Substitutions in a nanobody against a PqqD family protein

The target is a PqqD family protein from Brevibacillus antibioticus, possibly a single domain of it.

Target sequence: MNLKYKIMETVSSVDIDGQRYLMDSKTANYFSLDPISIYVWEMLKESNDFETIVIRVVAEYNAQKEDVIVDIQSFIHDLIENGLLKVVS

Starting nanobody, numbered sequentially along the chain: QVQLQESGGGLVQAGGSLRLSCAASGTTFKIYLMGWYRQAPGKEREFVAAILLPGGTLYADSVKGRFTISRDNAKNTVYLQMNSLKPEDTAVYYCAVSVYDSDTDDSYDYWGQGTQVTVSS

Here is the predicted structure of the unmutated complex.
Amino acid sequence: MNLKYKIMETVSSVDIDGQRYLMDSKTANYFSLDPISIYVWEMLKESNDFETIVIRVVAEYNAQKEDVIVDIQSFIHDLIENGLLKVVS
Amino acid sequence: QVQLQESGGGLVQAGGSLRLSCAASGTTFKIYLMGWYRQAPGKEREFVAAILLPGGTLYADSVKGRFTISRDNAKNTVYLQMNSLKPEDTAVYYCAVSVYDSDTDDSYDYWGQGTQVTVSS
């Protein structure tokens, strides 16, 4: 299952005091991102699928693929639960 | 190799319920994604629901609030509880899993053969 995602149109990112946040104009909520989450977010903006995101994070951070799978799944789930992202295939 | 055994499909009247099951068996692969797709005649296969390794659930908009995905990790079995069924839910439902093999550092997808769900009005 190589799921594809779409960022909701109400979502933007902003930098405040050197920290990256996602902002949802619909709910006025803010969500902070750590450096790996910023990297994953930029790939979601480029419409990359899950497997491509995993491969790139593994390469960029020299990380263990098993750990990356779990961490990206958790991040994606959090985005979906907060209405910032949806599954499109 | 992973083998998937689907069950629980059938004929049901609109407003009714069905529960699909999919048991995954095989080698010692780590299953990191389990879920369901469906395909109605003349349409493309579409995503229905998935459950992630950390336990989070994902749903297509068309089934959200009516379908519930769950997993028994000890049995490597995923379930789809389908409530408030509509004629447009009529399709062949496919179980799918994604596995990670640490020996090859590769991911693989496996698909069930499908189970027919028919919702009559």

All structures and binding outcomes here were computed, and none was measured in an assay.

1. The first mutant was P54H+S107Q. In the nanobody's CDR2, P54 rested against target Q73, while S107 in CDR3 only grazed target K65 and I69. Predicted binding was essentially unchanged, so the starting design remained the running best. H54 found no lasting partner, and Q107 packed against I69. Both backbone hydrogen bonds to Q73 and a salt bridge to target E66 disappeared, but new bonds to target H77 and K65 may have compensated.

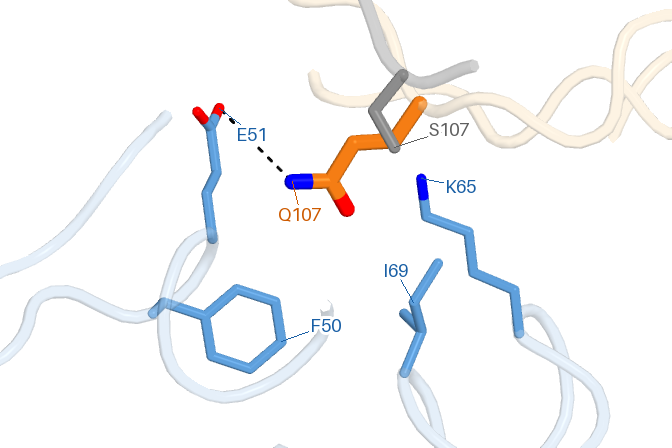
S107Q near target F50, E51, K65 and I69, with the old side chain gray, the new one orange and target residues blue. Throughout, dashed lines are the polar contacts of just the one model drawn; only those that persist from model to model count as bonds in the text.

2. G35R+A96V changed two nanobody positions beside the target's N-terminal M1, which G35 in CDR1 brushed and A96 in CDR3 packed against. This mutant was expected to be a far weaker binder. No reliable pose emerged. Arginine probably crowded the space around M1, although its effect could not be separated from that of valine.

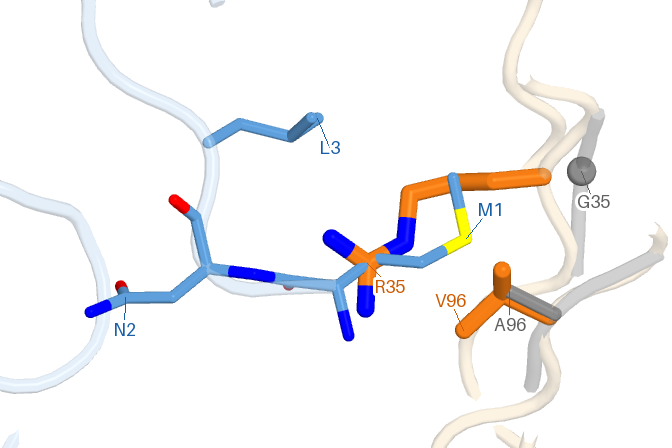
G35R+A96V overlaid on the earlier pose, with target M1, N2 and L3.

3. In L33I+D109A, the original CDR1 leucine lay against target M1 and L3, and the CDR3 aspartate hydrogen-bonded to the M1 backbone while sitting close to target E51. Predicted binding improved, and this became the running best. I33 kept both hydrophobic contacts, A109 hardly reached M1, and nanobody A50 now packed against M1. Relief of repulsion between D109 and E51 may have outweighed the lost hydrogen bond, or isoleucine may have fitted better; neither substitution was tested alone.

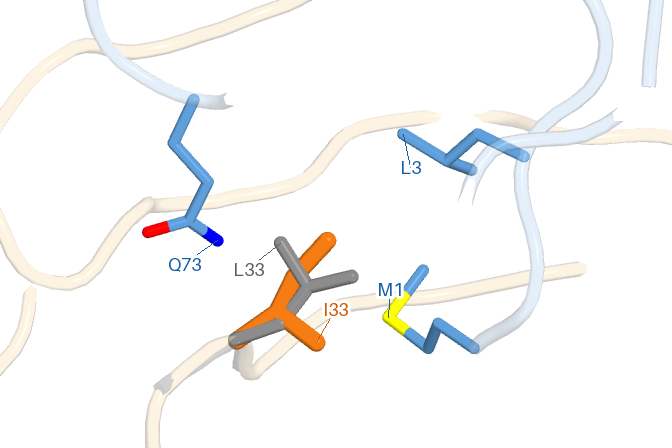
L33I with target M1, L3 and Q73.

4. S98Y replaced a CDR3 serine that hydrogen-bonded to the backbone of target M1. Predicted binding was sharply reduced. The tyrosine touched target M1, F50, E51 and I69 and hydrogen-bonded to E51, but the serine's bond was gone, and nanobody L53 and P54 lost their hold on target Q73. The bulky ring seemed to gain its contacts by displacing more useful ones.

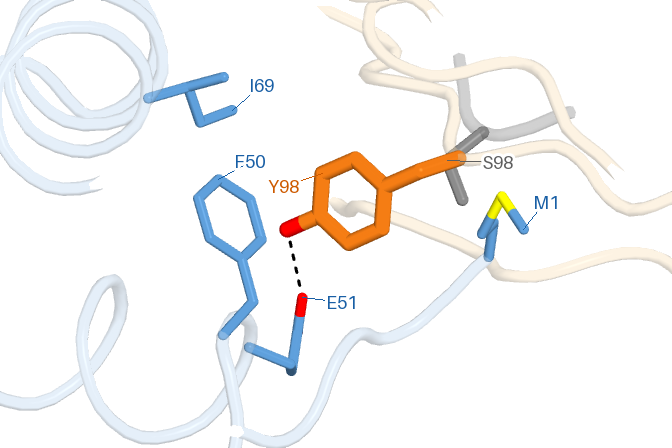
S98Y with target M1, F50, E51 and I69.

5. Y32D+S107R came next. Y32 in CDR1 packed against target F50 and I69 and made a backbone hydrogen bond to Q73, whereas S107 just skimmed target K65 and I69. The prediction was for a much weaker binder, with no dependable pose. Aspartate would put a charge on a hydrophobic patch near the acidic E51, and arginine might repel K65, so either could have been responsible.

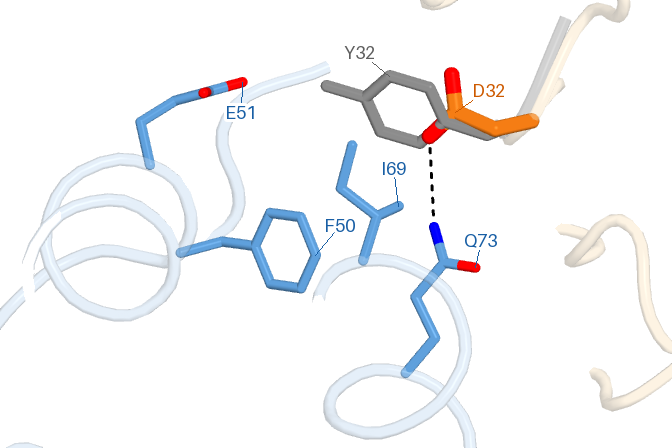
Y32D with target F50, E51, I69 and Q73.

6. G35D altered only the glycine that lightly touched target M1. Predicted binding fell steeply, and the complex could not be modelled with confidence. Together with the earlier arginine mutant, this suggested that position 35 had little room for a side chain, or little tolerance for either charge beside the methionine.

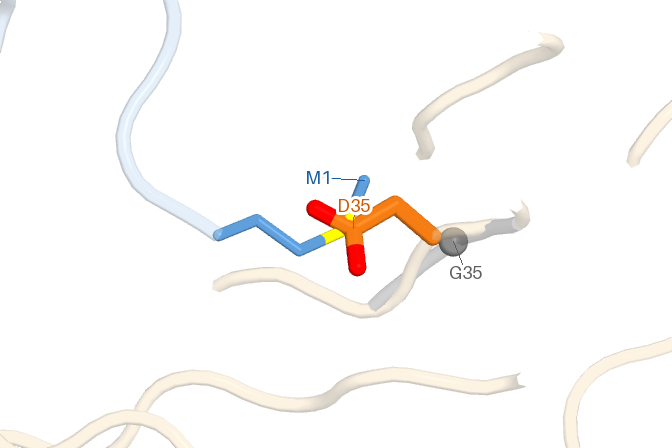
G35D overlaid on the earlier pose, with target M1.

7. P54Q+A96I exchanged the proline lying against target Q73 and the alanine lying against target M1. This mutant was expected to be a weaker binder. I96 still packed against M1, but Q54 only brushed target V70, and nanobody L53 lost its backbone bond to Q73. Proline may have helped shape CDR2, but the first mutant had tolerated its loss, so crowding by isoleucine was also plausible.

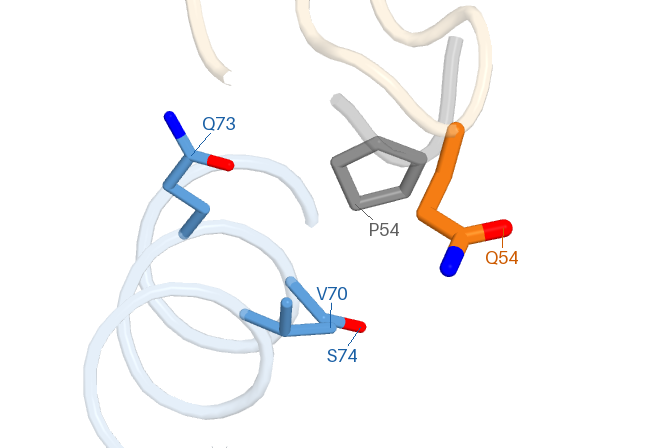
P54Q with target V70, Q73 and S74.

8. In L52A+D106V, the CDR2 leucine had packed against target Q73 and H77, and the CDR3 aspartate had made slight contact with target K65. Predicted binding was greatly reduced. The nanobody adopted a different pose, with A52 faintly touching target I16 and D17, and V106 against target F31. Losing the leucine's bulk or the negative charge near K65 could have destabilized the original arrangement.

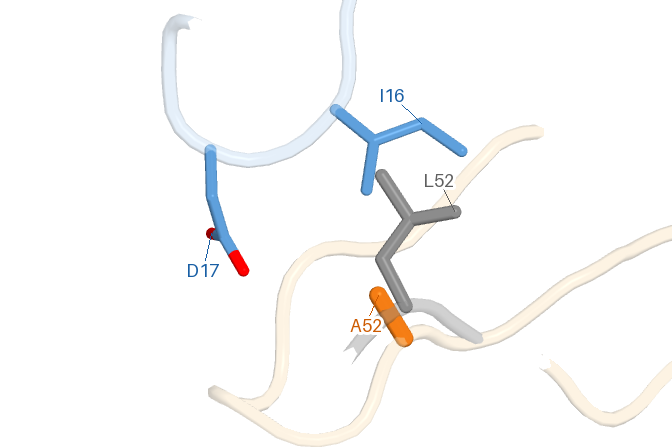
L52A with target I16 and D17, the earlier binder overlaid on the mutant's pose.

9. L53S+S98Y changed two hydrogen-bonding nanobody residues: L53 bonded through its backbone to target Q73, and S98 bonded to the backbone of target M1. A far weaker binder was predicted. S53 still hydrogen-bonded to Q73, while Y98 repeated its earlier contacts and nanobody P54 again left Q73. Since S98Y alone had been very damaging, this said little about serine at 53.

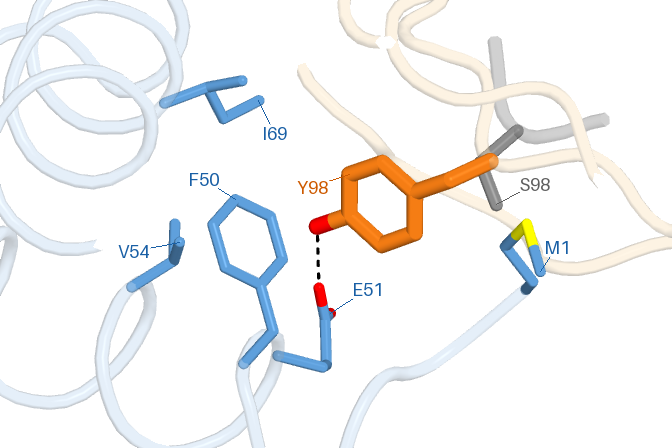
S98Y with target M1, F50, E51, V54 and I69.

10. Y32N+M34K substituted the tyrosine that contacted target F50, I69 and Q73, along with a CDR1 methionine at the margin of target M1. Predicted binding dropped heavily, and no trustworthy pose was found. Asparagine would cover less of the hydrophobic patch. The methionine's position usually points into a nanobody's core, so lysine might also have disturbed the fold.

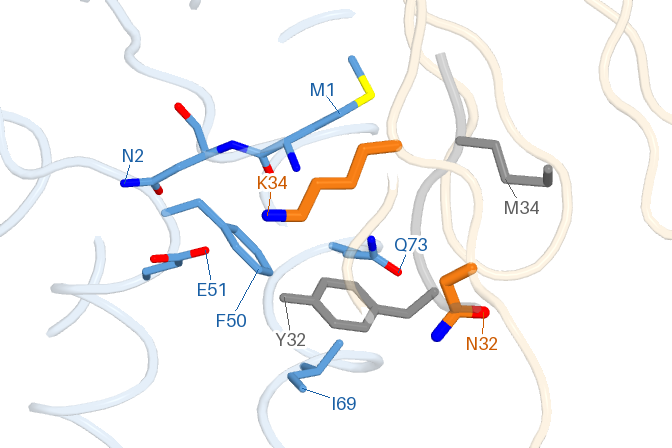
Y32N+M34K overlaid on the earlier pose, with target M1, N2, F50, E51, I69 and Q73.

11. Y32F removed just the hydroxyl from the ring that sat against target F50 and I69. Predicted binding was about the same, and the running best stayed in place. F32 no longer packed against F50 but retained I69 and the backbone bond to Q73, and nanobody S107 gained a hydrogen bond to target K65. The hydroxyl therefore appeared dispensable in this background.

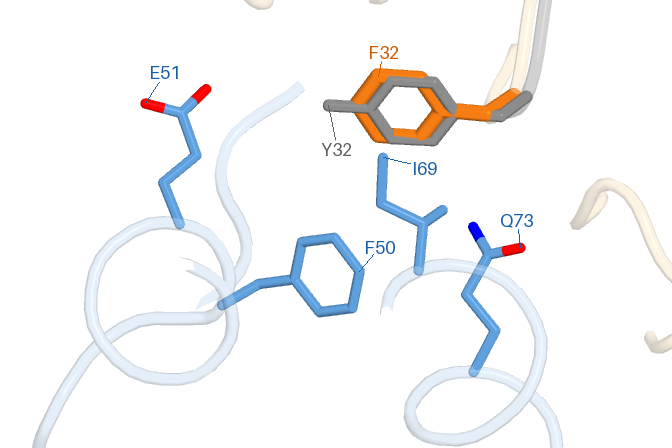
Y32F with target F50, E51, I69 and Q73.

12. Y100G replaced a CDR3 tyrosine that packed along target K65, E66 and I69. The mutant was expected to bind much more weakly, and its placement on the target was uncertain. Glycine offered no side chain to cover this helical surface and may also have made the loop too flexible.

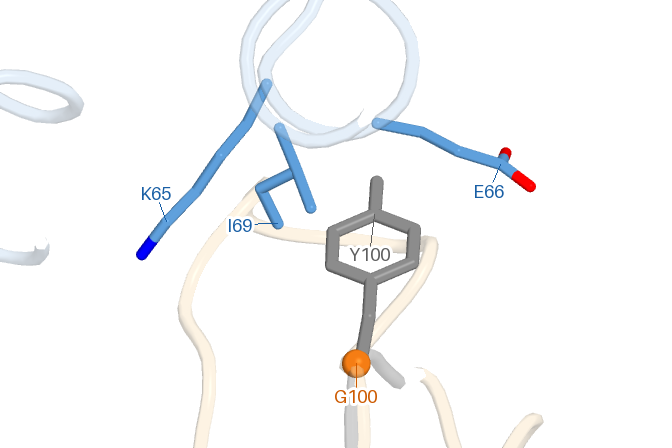
Y100G overlaid on the earlier pose, with target K65, E66 and I69.

13. L53N changed the CDR2 leucine whose backbone hydrogen-bonded to target Q73. There was a large reduction in predicted binding. N53 scarcely touched Q73, and nanobody P54 moved from Q73 to target V70. A side chain can influence where its backbone lies, and leucine may have seated this loop better than the polar asparagine did.

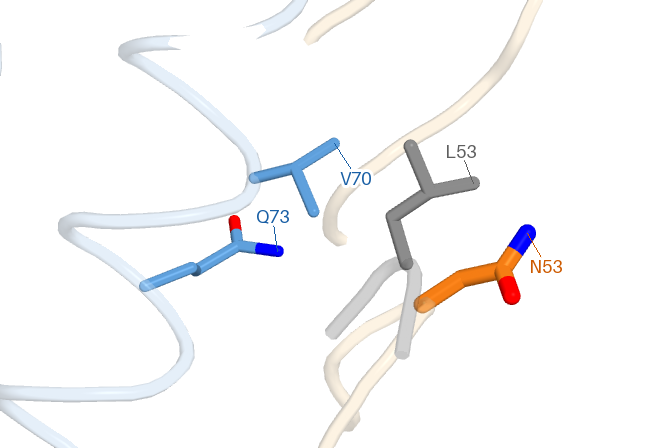
L53N with target V70 and Q73.

14. D105F+D106S substituted two CDR3 aspartates, each in only glancing contact with target K65. Predicted binding was strongly reduced. Neither new residue held a steady contact, the pose shifted, and nanobody L52 lost target H77. The sparse original contacts did not explain so large an effect, though longer-range attraction to K65 or the loop's shape may have mattered.

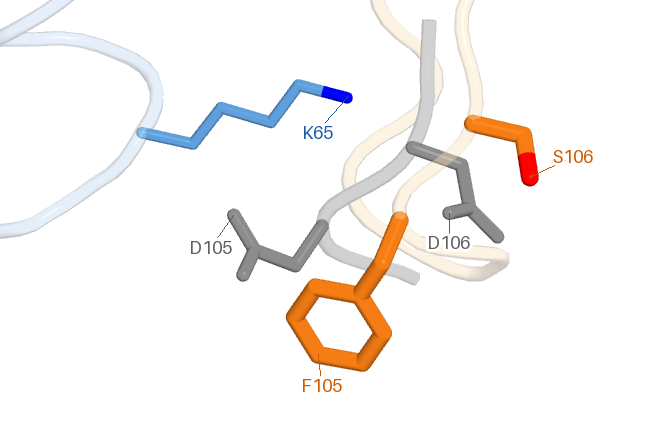
D105F+D106S with target K65.

15. Y32P+Y100D replaced both nanobody tyrosines that met target I69, the first also contacting F50 and Q73, the second K65 and E66. This was expected to be a far weaker binder, and no convincing pose was obtained. Proline could have distorted CDR1, while aspartate would trade packing surface for a negative charge beside E66. Their separate contributions were unknown.

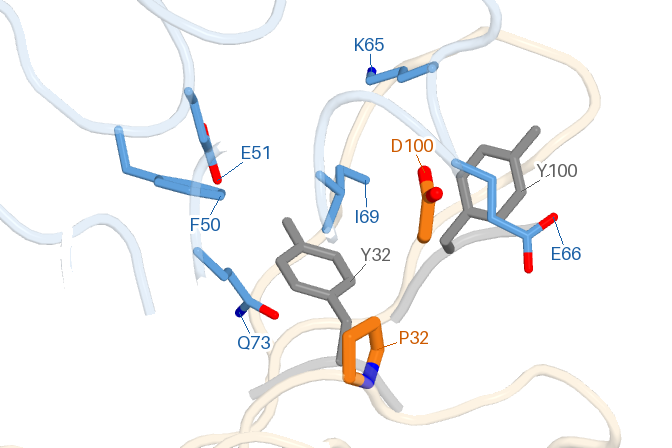
Y32P+Y100D overlaid on the earlier pose, with target F50, E51, K65, E66, I69 and Q73.

16. L58E changed a CDR2 leucine that nestled against target I80 and V87. Predicted binding was severely reduced. E58 still reached both residues, but nanobody L53 and P54 lost their contacts with target Q73. Holding a carboxylate against two hydrophobic side chains probably cost it favorable interactions with water, even though the contacts persisted.

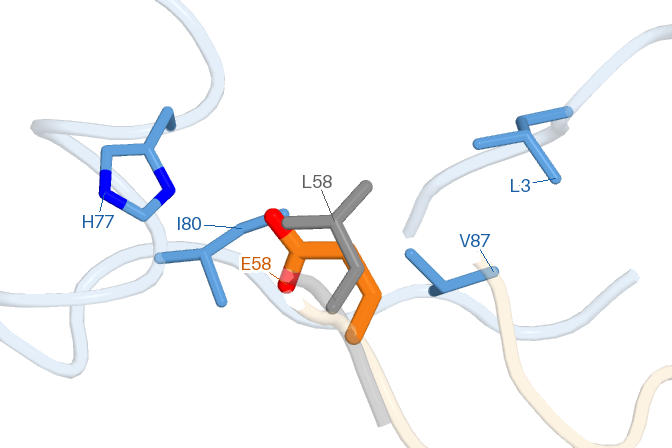
L58E with target L3, H77, I80 and V87.

17. Y100L substituted the tyrosine lying along target K65, E66 and I69. This mutant was expected to be a stronger binder and became the running best. L100 kept K65 and E66 but gave up I69. Nanobody K30 packed against target E66, Y32 hydrogen-bonded to E51 and P54 reached V70, while L52 lost H77. Unlike glycine, leucine preserved a hydrophobic surface, and being smaller than tyrosine it may have let neighboring loops settle.

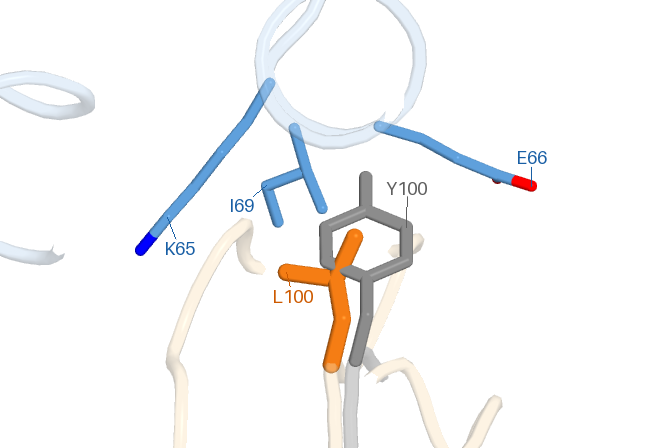
Y100L with target K65, E66 and I69.

The best design overall was L33I+D109A+Y100L. Its predicted binding was greatly improved over the start, and its interface was modelled with confidence.

Final sequence: QVQLQESGGGLVQAGGSLRLSCAASGTTFKIYIMGWYRQAPGKEREFVAAILLPGGTLYADSVKGRFTISRDNAKNTVYLQMNSLKPEDTAVYYCAVSVLDSDTDDSYAYWGQGTQVTVSS

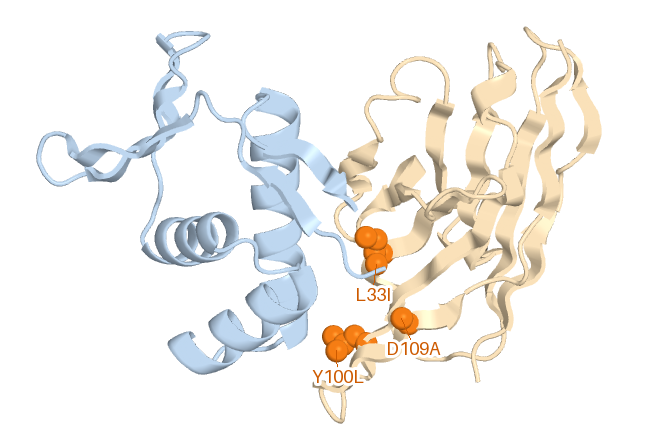
The final complex, with the target pale blue, the nanobody pale orange and side chains that differ from the start as orange spheres.

The predictions favored a snug, largely hydrophobic cradle for the target's M1 and L3, built from nanobody I33, Y37, F47, A50 and A96. Small residues suited its surroundings: glycine at 35, serine at 98 for its bond to the M1 backbone, and possibly alanine rather than an acid at 109, near target E51.

Along the target's helices, the favored binder had an aromatic ring at 32 against I69, leucine at 100 against K65 and E66, and L52, L53 and P54 around Q73. Nanobody L58 covered target I80 and V87. Salt bridges from nanobody K30 to target E66 and from D61 to target K86 completed the interface, though neither was tested by substitution.

The predictions argued against charge at 35 or 58, a bulky ring at 98, asparagine at 53 and loss of the side chain at 100. Replacing both aspartates at 105 and 106 was also disfavored, as were nonaromatic residues at 32, although those were only tried alongside other substitutions.